# An antibody Fv against a bacterial plasmid stabilization protein

The target was a bacterial plasmid stabilization system protein: MPAVVRPTSAACADLLAAHDWYEHQSPGLGKDFVRMADAAFAGITRQPLLFPPVHRGLRRVLLRRFPYAVYYRVDDDAIRVIAVLHTAMDLGRLGER

The starting antibody Fv, numbered sequentially along each chain, was: VH: QVQLVQSGGGVVQPGRSLKLSCLASGYSESVPFMNWVKQRPGRGLEWIGRINPEVNQTHYNQDFKDRFTISRDKSKNTLYLQMNSLRPEDTAVYYCARSQLFLFDDWGQGTLVTVSS VL: DIQMTQSPSTLSASVGDRVTITCKASENIDIFFSWYQQKPGKAPKLLIYGARIKDTGVPSRFSGSGSGTDFTLTISSLQPDDFATYYCGQNYSTPFTFGQGTKVEVK

Co-folded model of the target and the binder:
Amino acid sequence: MPAVVRPTSAACADLLAAHDWYEHQSPGLGKDFVRMADAAFAGITRQPLLFPPVHRGLRRVLLRRFPYAVYYRVDDDAIRVIAVLHTAMDLGRLGER
Amino acid sequence: QVQLVQSGGGVVQPGRSLKLSCLASGYSESVPFMNWVKQRPGRGLEWIGRINPEVNQTHYNQDFKDRFTISRDKSKNTLYLQMNSLRPEDTAVYYCARSQLFLFDDWGQGTLVTVSS
Amino acid sequence: DIQMTQSPSTLSASVGDRVTITCKASENIDIFFSWYQQKPGKAPKLLIYGARIKDTGVPSRFSGSGSGTDFTLTISSLQPDDFATYYCGQNYSTPFTFGQGTKVEVK
């Protein structure tokens, strides 16, 4: 069976922060962001190993419509989403996770 | 505007089958996870299962897996619940609902199914 | 399976009252938690998702809080439109599960 996607507490905070920012820009835009993140999570579940790791075992998937990326690791029993960050952000922030 | 319009349902005898429909409209992007939820009279909500329409993958509550089947017709944008070997405890209102990471945000109006002799 | 337990099951209140409903998950579900409102003969309506985010059009008197296992819905000043049954739900792990409901009725 495909592994279950489990966001970390830090990744959940990333999702909420982005949601809040987009919702502030326009009502409903935060829900659209969450919908695109959900689609990315579903895609990761289908093909978790599609692309090789980009940094220290991390893999990356871009969201549609939004300049954000989902960063994840594939473990034996789970897919851990460790961050959902704006694509312009420094990858050094991932080391703190 | 997102809308989920349900049809099917009615009164059936125990042991019979019934197929419920849920027509989805107003989605401008990838079709989200679609779910069926049961509510017995005076009772709470019970999740039956869901379908990921992009890959036609289903997940079921084990309490329903042996008798209930979720499917869809992509050309009609319609979700189905096939209910077999119906029992009196299946008497309930059945909802279709869209889900995503944190929520069930769109619900159909509900379809009453009554199973009695 | 993750059990969701609401308190109280029934609550009698008057317009203007502060209403608090709690929901406890049997295991850590982080913020994959929502509140729903249901009126007789109607489908459930999403109120709050991500434990604390109000859905579009939800009045400011509604608020949600909590994470992990303990969650709270608060109505700061109850209005006539708020007499309904409220359900919590989790979207963390299948099977998705809901609390048994809290009926808020006129005192």

All the structures and outcomes here came from computational prediction, not measurement, and real binding may differ.

## Heavy-chain CDR-H3 and light-chain CDR-L2

Let's begin with a design carrying two substitutions: F to E at heavy-chain position 102, and S to R at light-chain position 93. Compared with the starting antibody, its predicted binding was judged far worse. Heavy-chain F102, in CDR-H3, had rested against the target's L15 and V34, while light-chain S93, in CDR-L3, had only grazed target R6. The variant could not be placed reliably, so there were no new contacts to inspect. A carboxylate on a hydrophobic patch could have been costly, and so could an arginine beside another arginine. The starting antibody remained the current lead.

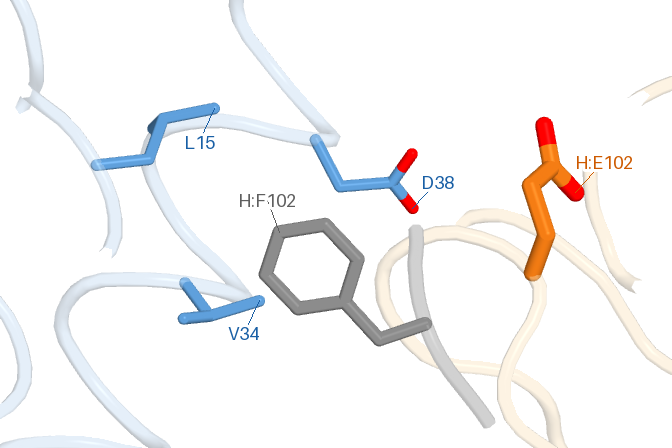
F to E at heavy-chain position 102, overlaid on the earlier pose near L15, V34 and D38, with the old side chain gray, the new one orange and target residues blue. The close-ups each come from a single predicted structure, whose polar contacts are dashed; only those that persist from model to model count as bonds in the text.

Next came L to Y at heavy-chain position 101, also in CDR-H3. Per the model, this probably boosted affinity. The leucine had touched the target's L15, V34, A37, D38 and F41. The tyrosine kept F41, reached V5 and used its backbone to hydrogen-bond with D38, while neighbouring heavy-chain Q100 let go of target R35. The larger ring may have helped by bridging the target's helix and its N-terminal stretch. This design became the current lead.

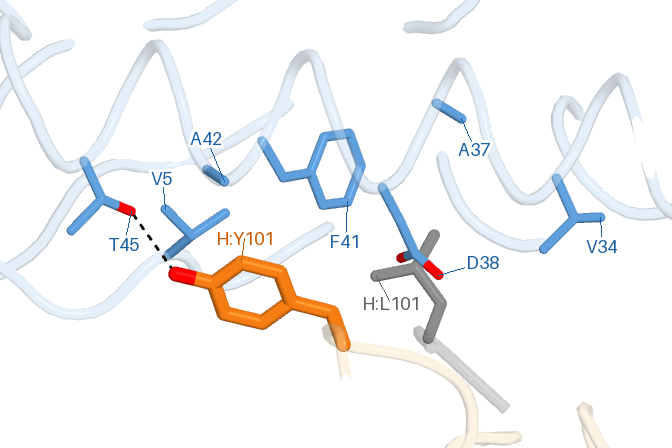
L to Y at heavy-chain position 101, with target V5, V34, D38 and F41.

The following design paired F to N at heavy-chain position 102 with D to G at light-chain position 55. On the matter of this pair, predicted binding suffered badly. F102 had lain against target L15, V34 and D38, and light-chain D55, in CDR-L2, had formed a salt bridge with target K31. Again, no trustworthy pose emerged. Asparagine offers little hydrophobic surface and glycine has no side chain to pair with a lysine, so either might have been responsible. Neither was kept.

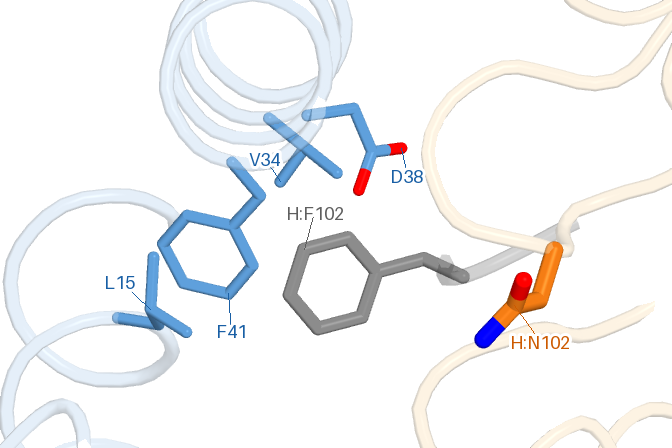
F to N at heavy-chain position 102, overlaid on the earlier pose near target L15, V34, D38 and F41.

Now consider R to Y at light-chain position 52, in CDR-L2. The thing to know about this substitution is that it greatly weakened the predicted interaction. The arginine had done double duty, lying against target L16 and making a salt bridge with D20. With tyrosine, the model found no convincing arrangement of the complex. I would infer that the positive charge mattered, since a ring can cover a leucine but cannot balance an aspartate. The arginine stayed.

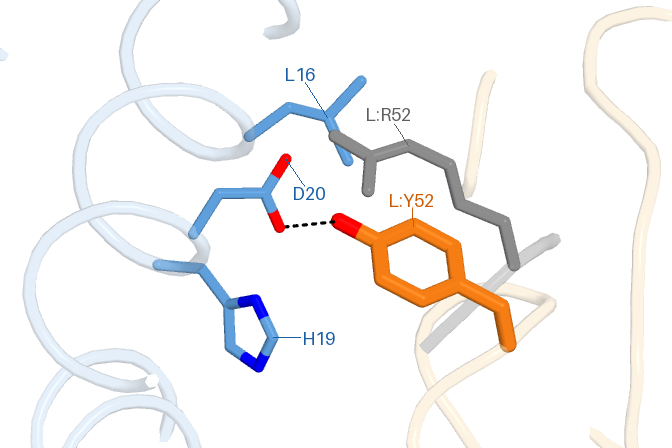
R to Y at light-chain position 52, with target L16, H19 and D20.

## Around the target's R6 and R46

Another design combined N to D at heavy-chain position 52 with Y to W at light-chain position 92. Its affinity was estimated to be much higher than that of the current lead. In CDR-H2, the asparagine had made no lasting contact, whereas the aspartate formed a salt bridge with target R46, a role heavy-chain E54 gave up. In CDR-L3, the tryptophan preserved the tyrosine's packing and backbone hydrogen bond with target R6, and extended to P7. Heavy-chain Q57 also met target P2. Better charge pairing and a broader ring were both plausible contributors, though this comparison could not separate them. Both were carried forward.

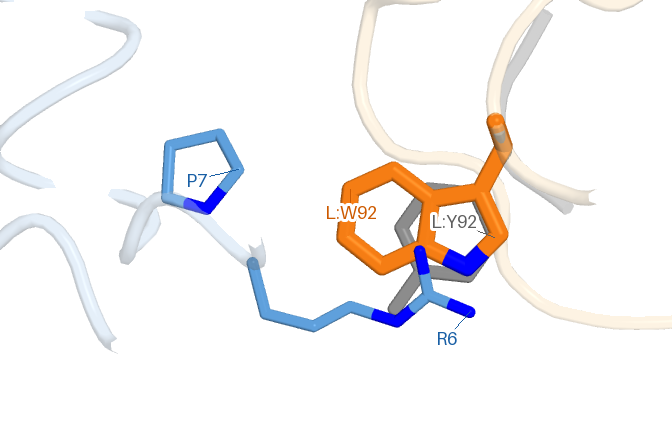
Y to W at light-chain position 92, with target R6 and P7.

Then we had D to Y at heavy-chain position 52, together with T to L at light-chain position 56. The way I read the prediction, this was a large loss for binding. The tyrosine leaned on target T45, but the salt bridge to R46 was gone. In CDR-L2, the threonine had just brushed target K31, and the leucine settled against G28. The new packing perhaps could not repay the lost charge pair, although the leucine may have shared the blame. The current lead was unchanged.

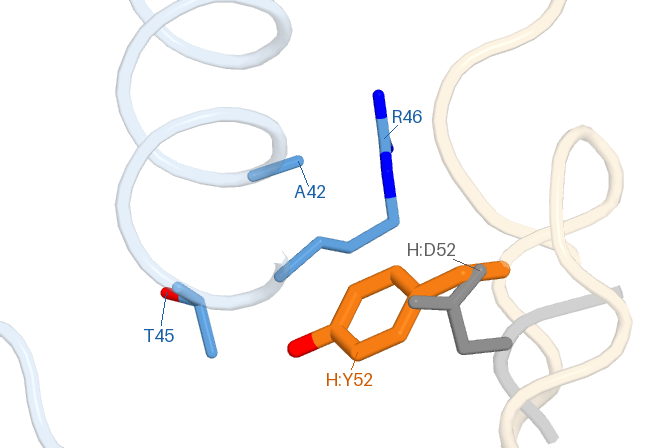
D to Y at heavy-chain position 52, with target A42, T45 and R46.

## The light-chain framework beside CDR-L2

A design with Y to S at light-chain position 49 was compared with the current lead, and its predicted binding was judged worse. This framework tyrosine had sat against target V34, and serine made no persistent contact. Elsewhere, heavy-chain D105 lost its salt bridge to target K31, heavy-chain Y101 its packing with D38, and light-chain W92 its contact with P7. That suggested the ring helped seat the wider interface, so the tyrosine was retained.

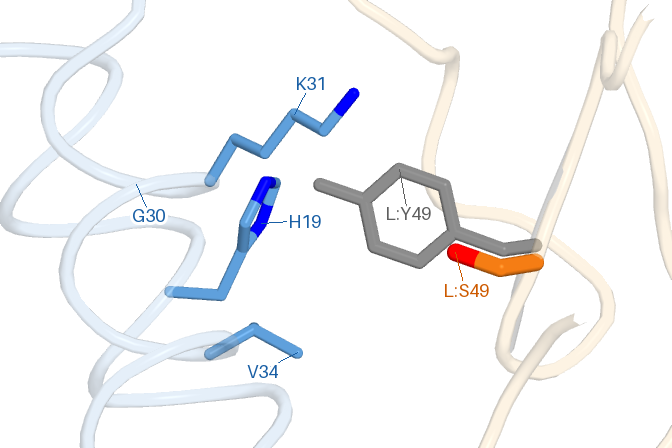
Y to S at light-chain position 49, with target H19, K31 and V34.

The next design had two light-chain substitutions, Y to N at position 49 and D to T at position 55. Per the model, they probably lowered affinity sharply. The asparagine scarcely reached target V34, and the threonine gave up the salt bridge with K31. Heavy-chain packing shifted too, with V55 leaving target R46. The result fitted a preference for a large ring at position 49, and losing the acid may have added to the cost. The pair was discarded.

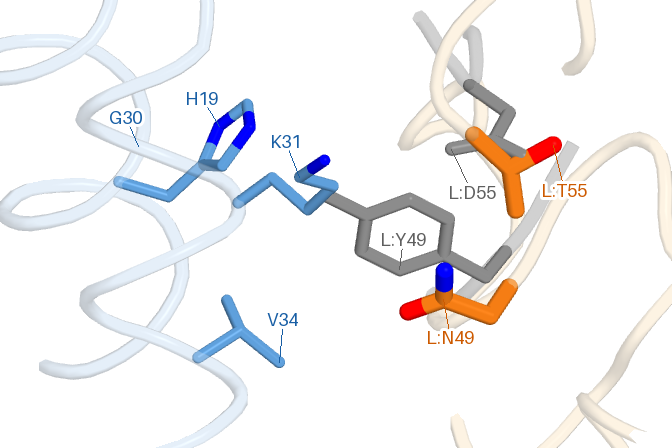
Y to N at light-chain position 49 and D to T at light-chain position 55, with target H19, K31 and V34.

## The target's N-terminal stretch and the surrounding CDRs

That brought us to T to L at light-chain position 94, in CDR-L3. Here, modelled binding improved. The threonine had no stable partner, but the longer, hydrophobic leucine reached target V4. Heavy-chain Y101 joined it there, heavy-chain H59 met target A3, and heavy-chain R50 hydrogen-bonded to the A3 backbone. Some contacts went, including a hydrogen bond from Y101 to target T45. My inference is that leucine helped settle the target's N-terminal stretch against both chains. This became the current lead.

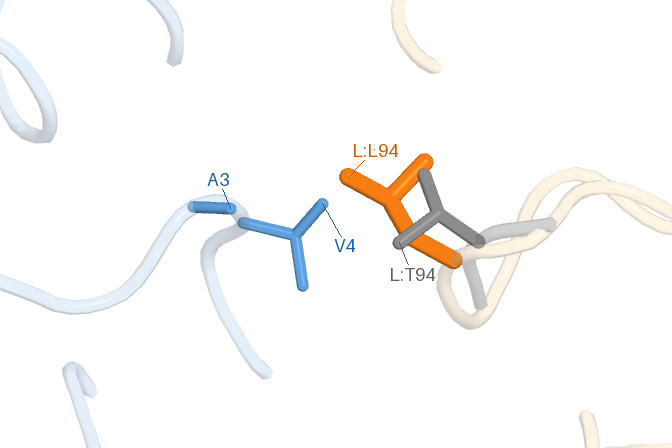
T to L at light-chain position 94, with target A3 and V4.

Over in CDR-H2, the substitution was P to G at heavy-chain position 53. The thing to know is that it left the predicted interaction essentially alone. Neither residue engaged the target consistently, and the loop apparently tolerated the extra flexibility. The current lead kept its proline.

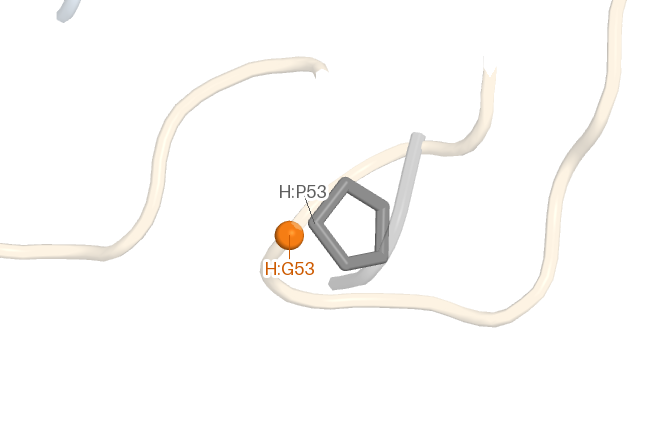
P to G at heavy-chain position 53, with no target residue close enough to draw.

We returned to CDR-H3 with Y to F at heavy-chain position 101. This variant's affinity was estimated to be lower than that of the current lead. Phenylalanine held on to target V5, D38 and F41 and added A42, but it lost V4, and heavy-chain R50 and H59 both released target A3. The hydroxyl may have helped position the N-terminal stretch, though the contacts did not show how. Tyrosine stayed.

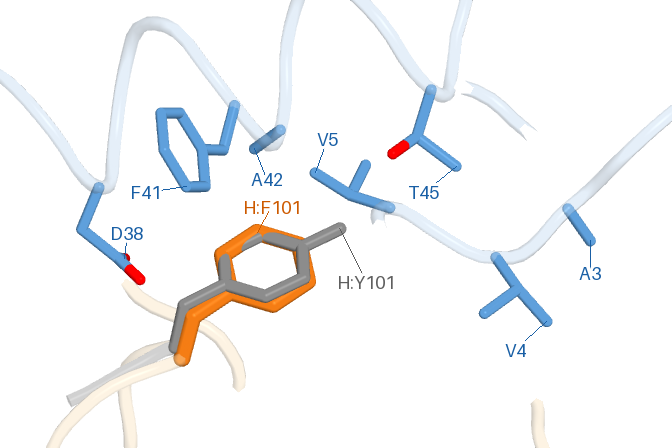
Y to F at heavy-chain position 101, with target A3, V4, V5, D38 and F41.

In CDR-L1, we had I to V at light-chain position 31. As I read the prediction, this was a non-event for binding. Valine covered target C12 and L16 as isoleucine had, so the extra carbon seemed dispensable. Heavy-chain E29 gained a backbone hydrogen bond with target R64, to no evident benefit. The substitution was not adopted.

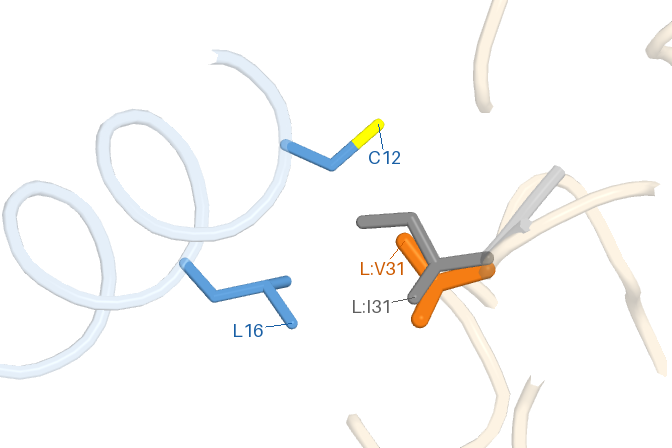
I to V at light-chain position 31, with target C12 and L16.

A design with W to Y at light-chain position 92 was then set against the current lead. Its computed binding was judged worse. Tyrosine maintained the packing and backbone hydrogen bond with target R6 but fell short of P7. This reversal isolated the tryptophan's contribution, which probably came from its broader ring lying against the proline. Tryptophan was kept.

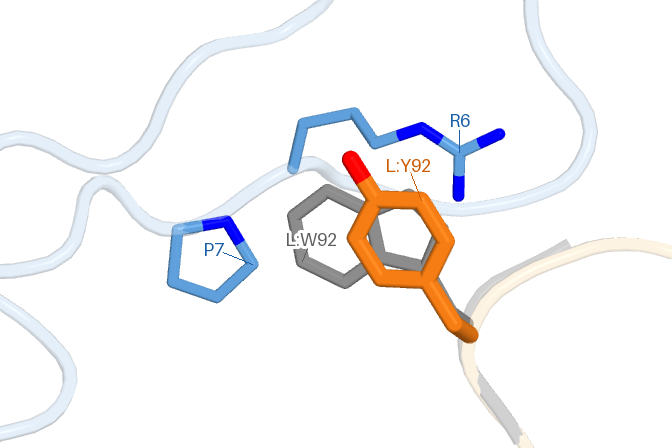
W to Y at light-chain position 92, with target R6 and P7.

Two heavy-chain substitutions followed, E to L at position 54 and Y to L at position 101. Per the model, together they probably did little to affinity. L54 rested on target R46, as the glutamate had. L101 kept D38 and F41 but exchanged V4 and V5 for V34 and A37. Meanwhile, light-chain Y49 traded target V34 for a hydrogen bond to H19, and heavy-chain D105 lost its salt bridge with R35. Since tyrosine had beaten leucine earlier, either L54 compensated or that advantage depended on the surrounding residues. The current lead stood.

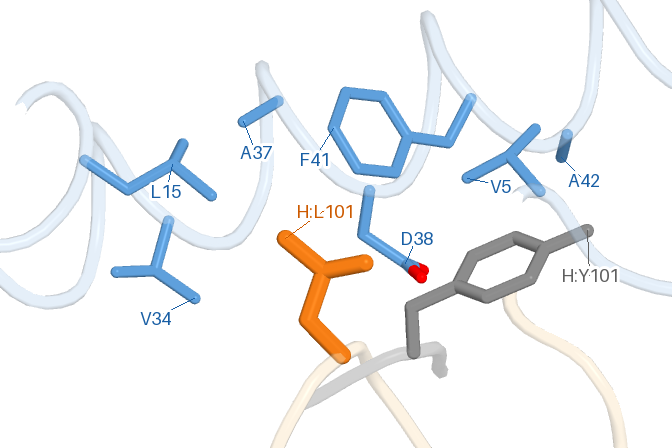
Y to L at heavy-chain position 101, with target V5, V34, A37, D38 and F41.

Another pairing was E to I at heavy-chain position 29 with S to D at light-chain position 93. On the matter of these two, predicted binding was about unaffected. In CDR-H1, the glutamate had only skimmed target R64, and isoleucine found no regular partner. The aspartate replaced serine's hydrogen bond to target R6 with packing and a salt bridge. That may have been an even trade, or the substitutions may have offset each other. Neither was carried forward.

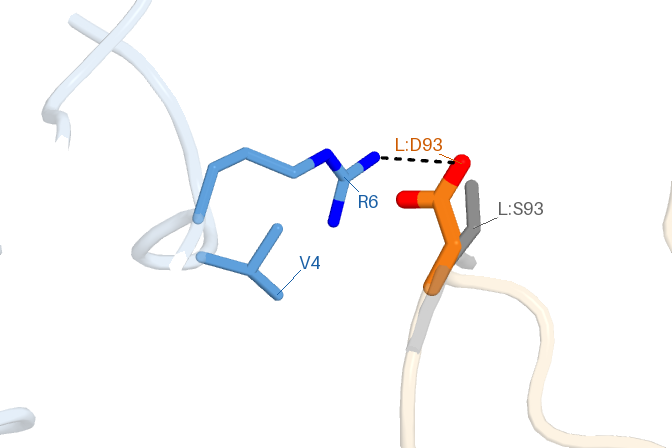
S to D at light-chain position 93, with target V4 and R6.

## What this target wanted from a binder

The best design overall carried N to D at heavy-chain position 52, L to Y at heavy-chain position 101, Y to W at light-chain position 92 and T to L at light-chain position 94. It was predicted to bind far better than the starting antibody, with a confidently modelled interface.

Its sequence was: VH: QVQLVQSGGGVVQPGRSLKLSCLASGYSESVPFMNWVKQRPGRGLEWIGRIDPEVNQTHYNQDFKDRFTISRDKSKNTLYLQMNSLRPEDTAVYYCARSQYFLFDDWGQGTLVTVSS VL: DIQMTQSPSTLSASVGDRVTITCKASENIDIFFSWYQQKPGKAPKLLIYGARIKDTGVPSRFSGSGSGTDFTLTISSLQPDDFATYYCGQNWSLPFTFGQGTKVEVK

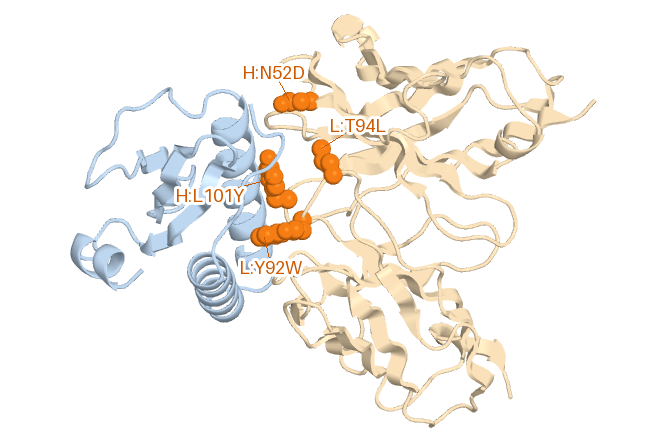
The whole final complex, with the target pale blue, the binder pale orange and the side chains that differ from the start as orange spheres.

So what did the predictions favor? Along the target's N-terminal stretch, they favored light-chain W92 over R6 and P7, and light-chain L94 against V4. Heavy-chain Y101 linked that stretch to target D38 and F41. It outperformed phenylalanine, although leucine matched it when accompanied by heavy-chain L54. Around target L15 and V34, the predictions favored keeping the rings of heavy-chain F102 and light-chain Y49.

They also favored complementary charges: light-chain R52 for target D20, and acids at heavy-chain position 52 for R46 and light-chain position 55 for K31. The evidence for those acids, as for F102, came only from paired substitutions. There seemed to be more freedom at heavy-chain position 53, and at light-chain position 31, where either isoleucine or valine served.

What the predictions argued against was replacing the interface's aromatic rings with small polar or charged side chains, or giving up those salt bridges, even in exchange for new packing.